Designing an antibody against the GGDEF domain of VdcA

How can an antibody hold a largely helical surface where charged side chains lie among glycines and leucines? It must cover the nonpolar patches while compensating the polar groups for the water they lose. That is the problem posed by this site on the GGDEF domain of VdcA, a diguanylate cyclase from Vibrio cholerae serotype O1.

The target sequence: QQVSLIMLDIDHFKALNDNYGHLFGDQIIRAIAKRLQSLCRDGVTAYRYGGEEFALIAPHKSLRIARQFAESVRRSIEKLTVKDRRSGQSVGSITASFGVVEKIEGDSLESLIGRADGLLYEAKNLGRNRVMPL

The starting antibody Fv: VH: QVQLVQSGAEVKKPGASVKVSCKAFGYTFTYHSMHWVRQAPGQGLEWVGWILPLNGNTNYAQKFQGRVTMTRDTSISTAYMELSRLRSDDTAVYYCARLNPTTMAFDIWGQGTMVTVSS VL: DIQMTQSPSSVSASVGDRVTIACRASESVNGLLNWYQQRPGKAPQLLIYAAAILQSGVPSRFSGSGSGTDFTLTINSLQPEDFATYYCQQYRKGRSTFGGGTKLEIK

The two are predicted to dock like this:
């Protein structure tokens, strides 16, 4: 069955926690989760995969289409404004990095995730705030 | 079509340095990390590290940290590995290999460059 | 770094035999386990990636399986060209390690 996986990680999340505190980091996580839920359509589902990592499962979507969707998600996150609830101060320019794969015959769930995670690593290595593969 | 062509064999004395080149053909050089793997005579494969040609970022195996330098020239699609303060146990064939980011595997390998370190 | 243990280190077999080679990782590699074939005097060539997916052009007598930390390469009905050394490889978070290799020799 055709399916694509999108893995994403919030850029510089440790620095955000260090600069604004862990409660603000939690606000960022919640804001991103909410934005991902609002962007899901056509059977795409979003999951929190780890601390600052999320996964999107995109049934019936090719690599090209999933990459296009990931790019639209990237742009949406980039434009997100998150306010520190305590101070009211807005923090703009939160970004994320993305790895996108299409399931290939022979992939297990583990290898599909592993390949996406490898591409996510490459996105960070290339300078973050981007979707891999190019 | 897609291939990696490496520089020729080298004979060096202990304490010297060697610089091996790897020229890429048939693909977008800057988008794939270039890995280096060595193999001592009769021994297995040992990963040395990688360079990402787009930005020059590197990652080296701990064993080689401080002795290896990887560079590239994007204008001629060529990656380089330099190993300094050579010892006899650095005698090996040195391969370059392209990482395919879709498969996360080394799908194209150079032909190898024999480096012999002897007094 | 993740340690890769390959067994056996060598195996003797005849044309037509079935051979199984094992690879164990010291921790999970998330299914990113690759197999390479190296003929004498040649560079390694990719056979299988992601534990079980055959590289283009690789004969169907080669197959890979496994998950977590335990993986196998199986060669069905050995051919003369299959007598070579086989390496497993993991690649996680930008760092790679290879197994020690398995030399497949003609009996």
């Amino acid at each position: 069955q055709q399916v694509s996986l999108i893995m994403l990680d919030i850029d510089h999340f440790k620095a955000l926690n260090d600069n604004y505190g862990h409660l603000f980091g939690d606000q960022i996580i919640r804001a991103i989760a909410k934005r991902l839920q609002s962007l899901c359509r056509d059977g795409v589902t979003a999951y929190r995969y780890g601390g600052e990592e999320f996964a999107l499962i995109a049934p019936h979507k090719s690599l090209r289409i999933a990459r296009q969707f990931a790019e639209s998600v990237r742009r949406s996150i980039e434009k997100l404004t998150v306010k520190d609830r305590r101070s009211g101060q807005s923090v703009g320019s939160i970004t994320a990095s993305f790895g996108v794969v299409e399931k290939i015959e022979g992939d297990s769930l583990e290898s599909l995730i592993g390949r996406a995670d490898g591409l996510l690593y490459e996105a960070k290595n290339l300078g973050r705030n981007r979707v891999m593969p190019l | 079509q897609v291939q990696l062509v490496q520089s020729g064999a080298e004979v060096k004395k202990p304490g010297a340095s060697v610089k091996v080149s790897c020229k890429a053909f048939g693909y977008t050089f800057t988008y794939h990390s270039m890995h280096w793997v060595r193999q001592a005579p009769g021994q297995g494969l040992e990963w040395v590290g990688w360079i990402l040609p787009l930005n020059g970022n590197t990652n080296y195996a701990q064993k080689f940290q401080g002795r290896v330098t990887m560079t590239r020239d994007t204008s001629i699609s060529t990656a380089y590995m330099e190993l300094s303060r050579l010892r006899s146990d650095d005698t090996a064939v040195y391969y370059c290999a392209r990482l395919n980011p879709t498969t996360m595997a080394f799908d194209i390998w150079g032909q190898g460059t024999m480096v012999t370190v002897s007094s | 770094d993740i340690q890769m243990t390959q067994s056996p280190s060598s195996v003797s077999a005849s044309v037509g035999d079935r051979v199984t080679i094992a690879c164990r990782a010291s921790e999970s590699v998330n299914g990113l386990l690759n197999w390479y074939q190296q003929r004498p005097g040649k560079a390694p060539q990719l056979l299988i990636y992601a534990a079980a997916i055959l590289q283009s052009g690789v004969p169907s007598r080669f197959s890979g399986s496994g998950s977590g930390t335990d993986f196998t390469l199986t060669i069905n009905s050995l051919q003369p060209e299959d007598f070579a050394t086989y390496y497993c490889q993991q690649y996680r978070k930008g760092r790679s390690t290879f197994g020690g290799g398995t030399k497949l020799e003609i009996k």

All structures and outcomes here are model predictions, and experiments might show something different. Numbering runs sequentially along each chain, with no antibody scheme. Antibody residues are marked VH or VL, and unmarked residues belong to the target. Each trial mutates the template, the best design so far, and is compared with it.

VH M104, in CDR-H3, rests against G118 on a target helix. What follows from M to R at position 104? Predicted affinity stays about level, and the template is unchanged. The arginine reaches R115, hydrogen bonds to the G118 backbone and forms a salt bridge with E122, while VH W50 loses N125. The cost of burying a charge may cancel the new bonds.

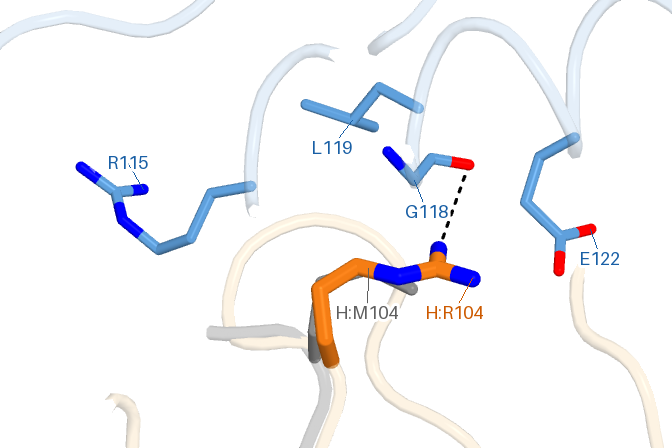
M to R at VH position 104 near R115, G118 and E122, with the old side chain gray, the new one orange and target residues blue. Only one of the repeated predictions is pictured each time, with dashes for its possible hydrogen bonds; the description keeps to bonds found in a majority of the models.

In the same loop, VH T102 makes a backbone hydrogen bond to R115. What does T to S at position 102 do? Computed binding goes up, and this becomes the template. Serine keeps the same bond, so the contacts do not explain the gain, though shedding a methyl group may let the loop settle more easily.

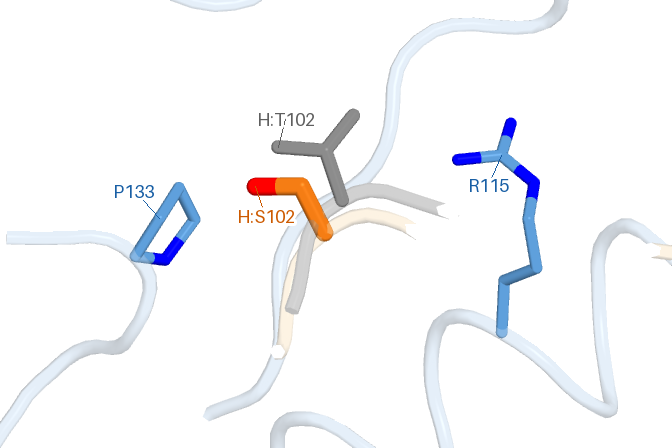
T to S at VH position 102, with R115 and P133.

With that serine in place and VH M104 still against G118, how does M to R at position 104 fare? Predicted affinity falls, so methionine stays. The salt bridge to E122 forms again, but VH W50 and VH L52 lose N125, and VH L54 lets go of L126. Fitting arginine seems to cost CDR-H2 packing that new hydrogen bonds elsewhere do not repay.

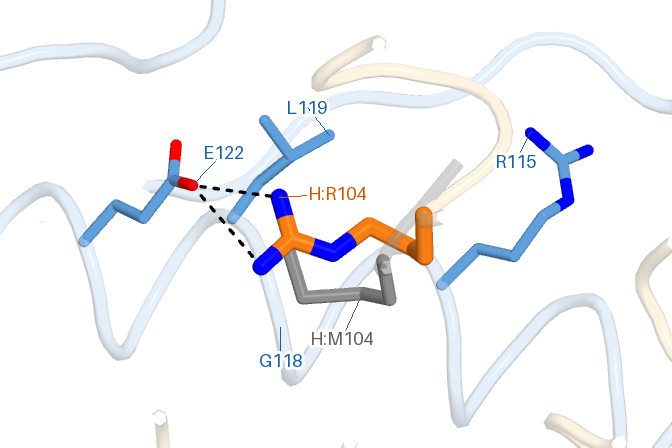
M to R at VH position 104, with R115, G118, L119 and E122.

VL G31, in CDR-L1, only grazes E110 and S111. What comes of G to N at position 31? The result is a large predicted loss, and glycine is retained. The antibody can no longer be placed reliably on the target, so there are no contacts to interpret. The loop may need glycine's small size or backbone freedom.

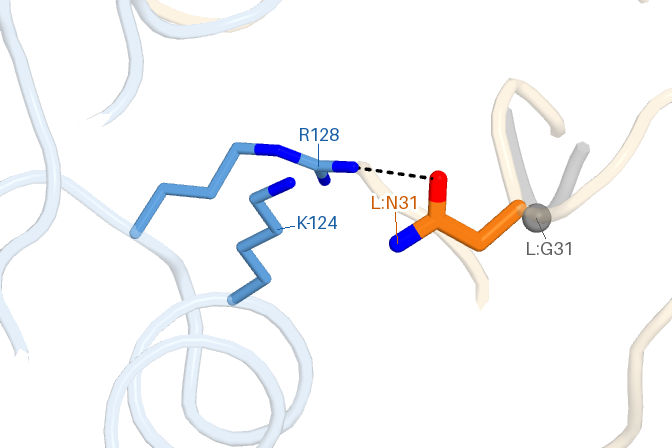
G to N at VL position 31, with the old binder laid onto the new pose near K124 and R128.

Its neighbor VL N30 brushes E110, S111 and G114. How does N to E at position 30 affect the design? Computed binding drops sharply, and the mutation is discarded. The glutamate lies close to D117, and repulsion between the two acids probably outweighs a new hydrogen bond from VL S28 to E110.

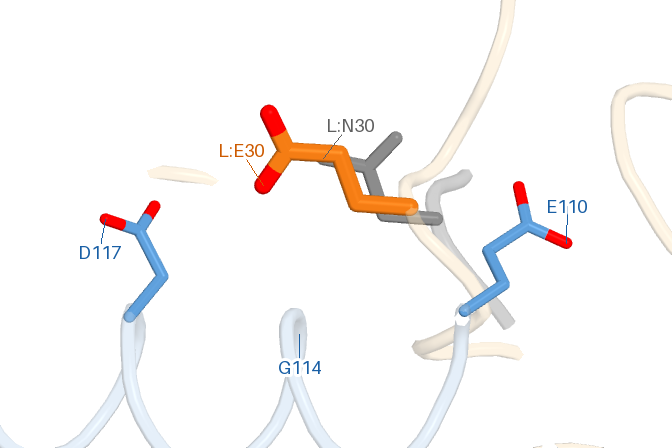
N to E at VL position 30, with E110, G114 and D117.

VH S102 holds the backbone hydrogen bond to R115. What about S to N at position 102? Predicted affinity hardly moves, and serine remains. Asparagine only skims R115, L119 and P133, but VH P101 now meets E122, perhaps making up for the missing bond.

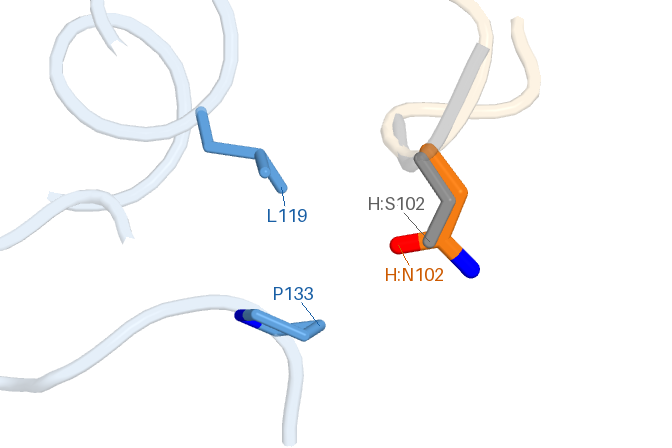
S to N at VH position 102, with L119 and P133.

In CDR-H2, VH L52 lies against N125 and L126. What is the effect of L to Y at position 52? There is no clear predicted gain or loss, so the template stands. Tyrosine keeps L126 and exchanges N125 for E122. Elsewhere hydrogen bonds appear and some packing disappears, apparently an even trade.

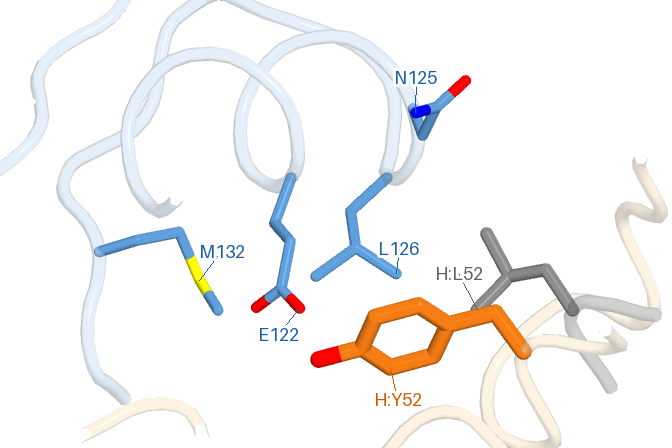
L to Y at VH position 52, with E122, N125, L126 and M132.

VL L32, in CDR-L1, covers G114 and R115. What happens with L to N at position 32? Predicted affinity falls steeply, and leucine is kept. Asparagine holds only G114, and the bond from VH S102 to R115 is lost too. A small polar amide is probably a poor cover for the helix surface that a glycine leaves exposed.

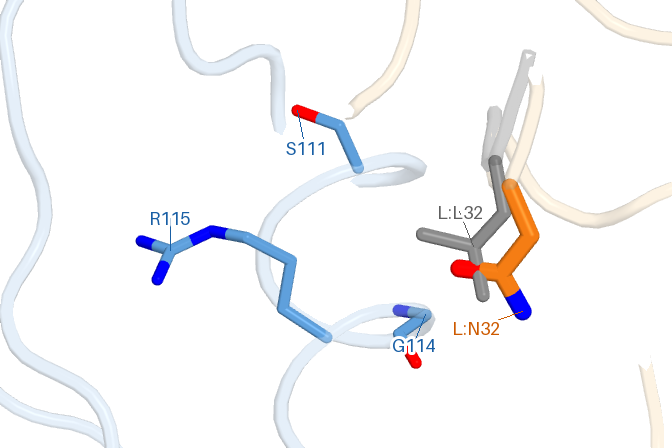
L to N at VL position 32, with S111, G114 and R115.

Back at VH M104, over G118, what does M to Q at position 104 bring? It brings a predicted gain and is carried forward. Glutamine still sits on G118, and VH L99 now meets E122. A neutral polar chain of roughly methionine's length may suit the surroundings of E122, without the bulk and charge of arginine.

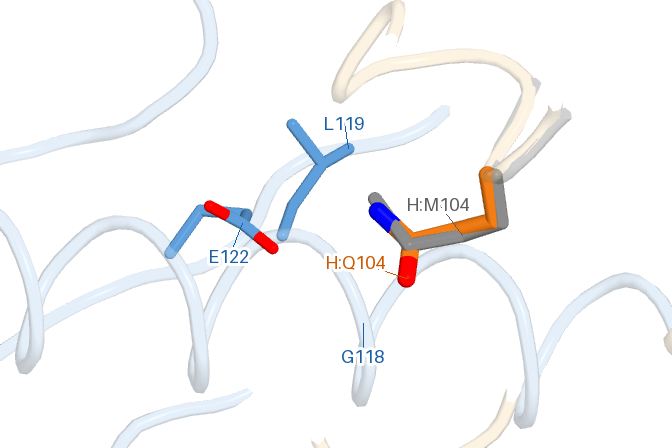
M to Q at VH position 104, with G118, L119 and E122.

VH Y31, in CDR-H1, touches L134, VH L52 touches N125 and L126, and VH T103 has no lasting target contact. What results from combining Y to D at position 31, L to H at position 52 and T to E at position 103? Predicted affinity rises slightly, and all three enter the template. VH D31 keeps L134, VH H52 keeps only L126, and VH E103 grazes R115. VH N57 gains a hydrogen bond to the N125 backbone, while CDR-H3 loses some packing on E122 and M132. No single mutation can be credited.

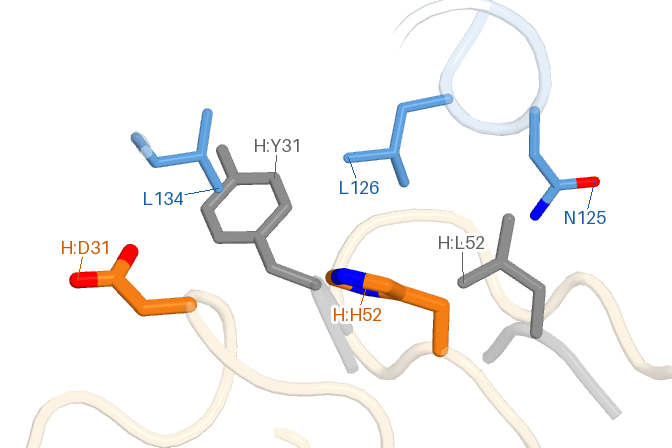
L to H at VH position 52 and Y to D at VH position 31, with N125, L126 and L134.

VH P101 sits lightly beside L119, E122, M132 and P133. How does the design respond to P to M at position 101? Computed binding goes down, so proline stays. Methionine presses on L119 and E122, and other contacts form, yet VL Y49 and VL A50 both leave R115. Proline's rigid ring may matter more for shaping CDR-H3 than for touching the target.

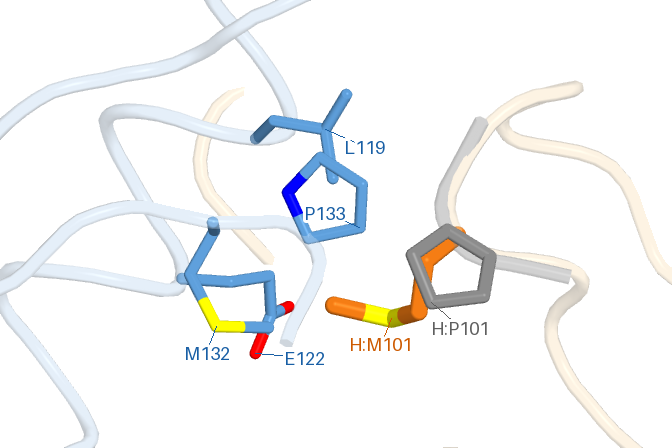
P to M at VH position 101, with L119, E122, M132 and P133.

VL L32 still lies on G114 and R115. What follows from L to Y at position 32? The predicted loss is large, and the template keeps leucine. Tyrosine contacts G114 and hydrogen bonds to D117 and the backbones of G114 and G118, but it gives up R115, and VL K93 comes off Y121. Both replacements tried here lose the R115 packing, suggesting that leucine's nonpolar fit is worth more than added hydrogen bonds.

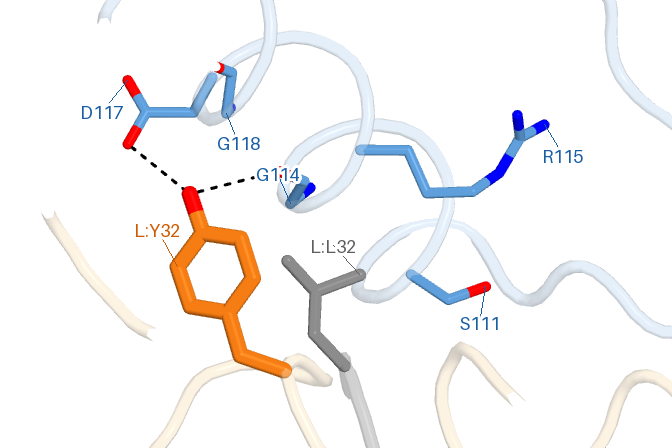
L to Y at VL position 32, with G114, R115, D117 and G118.

VL N30 remains at the edge of E110, S111 and G114. What does N to S at position 30 do? Computed binding is about the same, and the mutation is not kept. Serine makes the same faint contacts, as is plausible for another small, neutral, polar residue.

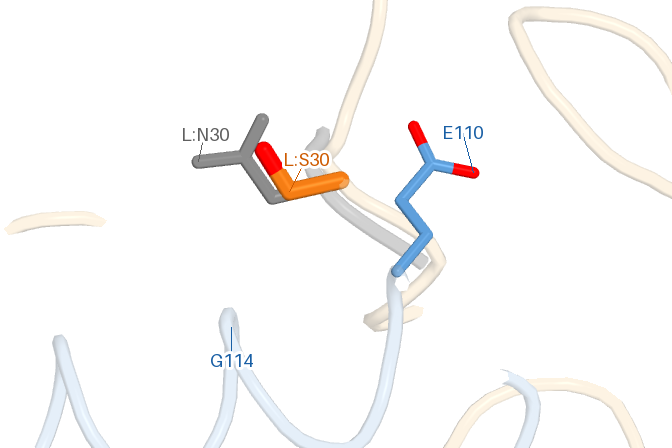
N to S at VL position 30, with E110 and G114.

VH E103 just reaches R115. What happens when E to R at position 103 reverses its charge? Predicted affinity holds steady, and glutamate stays. Arginine grazes R115 too, while VL Y49 loses it. Charge at this position therefore seems to count for little.

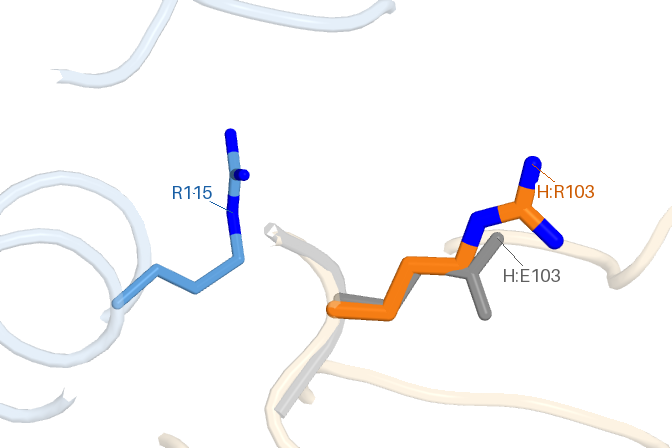
E to R at VH position 103, with R115.

Given the light touch of VL N30 on E110, S111 and G114, how does N to Y at position 30 fare? Neither a predicted gain nor a loss emerges, leaving the template as it is. The ring merely brushes E110 and S111. With serine and tyrosine both tolerated, glutamate's penalty probably comes from charge rather than size.

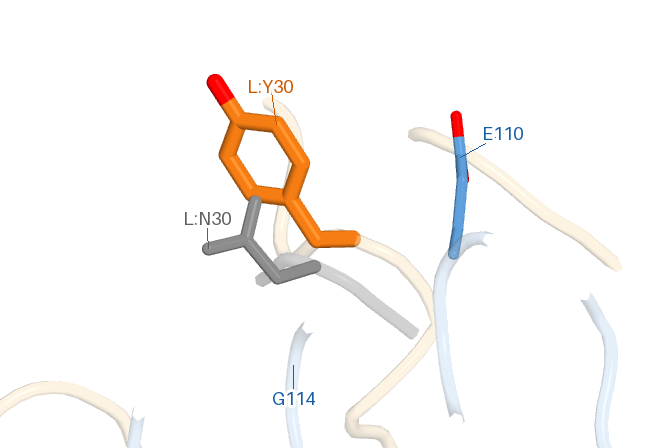
N to Y at VL position 30, with E110 and G114.

VH D31 leans on L134, at the end of the target sequence. What comes of D to R at position 31? Computed binding is essentially unchanged, and aspartate remains. Arginine keeps the contact and adds a hydrogen bond to the L134 backbone, which may be too exposed to water to contribute much.

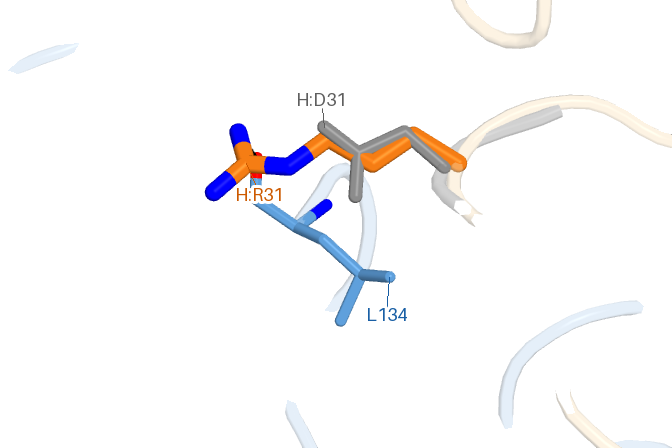
D to R at VH position 31, with L134.

VH N57 hydrogen bonds to the N125 backbone, VH S102 has its backbone bond to R115, and VL Y91, in CDR-L3, skims E122. What is the joint effect of N to S at position 57, S to E at position 102 and Y to K at position 91? Predicted affinity is much as before, and none is adopted. VH S57 loses its bond, VL K91 finds no stable partner, and VH E102 keeps the R115 bond while reaching L63 and P133. Gains and losses may cancel, but the individual effects cannot be separated.

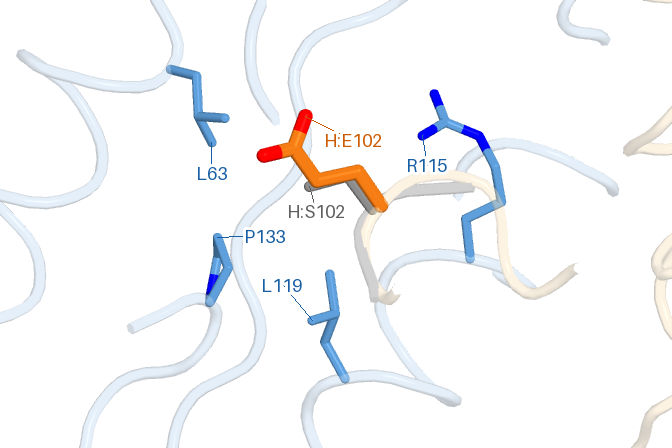
S to E at VH position 102, with L63, R115, L119 and P133.

The best design is the standing template, whose predicted affinity is far above that of the start and whose interface is modelled with confidence. Its mutations are all in VH: Y to D at position 31, L to H at position 52, T to S at position 102, T to E at position 103 and M to Q at position 104.

Its sequence: VH: QVQLVQSGAEVKKPGASVKVSCKAFGYTFTDHSMHWVRQAPGQGLEWVGWIHPLNGNTNYAQKFQGRVTMTRDTSISTAYMELSRLRSDDTAVYYCARLNPSEQAFDIWGQGTMVTVSS VL: DIQMTQSPSSVSASVGDRVTIACRASESVNGLLNWYQQRPGKAPQLLIYAAAILQSGVPSRFSGSGSGTDFTLTINSLQPEDFATYYCQQYRKGRSTFGGGTKLEIK

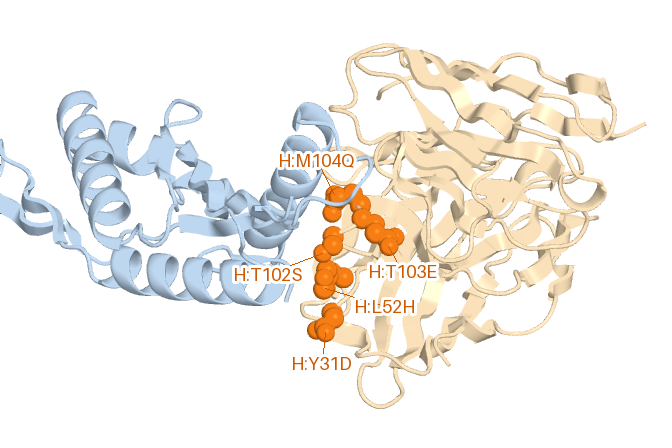
The whole final complex, with the target pale blue, the antibody pale orange and side chains that differ from the start as orange spheres.

What, then, does this target want? The predictions favor a close fit along the helix from G114 to L126. That means a nonpolar leucine at VL 32 over G114 and R115, a small serine at VH 102 with its backbone bond to R115, and a neutral glutamine at VH 104, which covers G118 and in the final model hydrogen bonds to E122. CDR-H2 holds N125 and L126 with rings, a leucine and asparagine amides. VL Y49 and VL A50 flank R115, VL K93 meets Y121, and VL I53 covers the loop around G106.

The predictions also favor keeping glycine at VL 31 and proline at VH 101, while allowing either charge at VH 31 and VH 103. They argue against an acid at VL 30 near D117, asparagine or tyrosine at VL 32, and arginine at VH 104, where a new salt bridge comes at the expense of existing packing.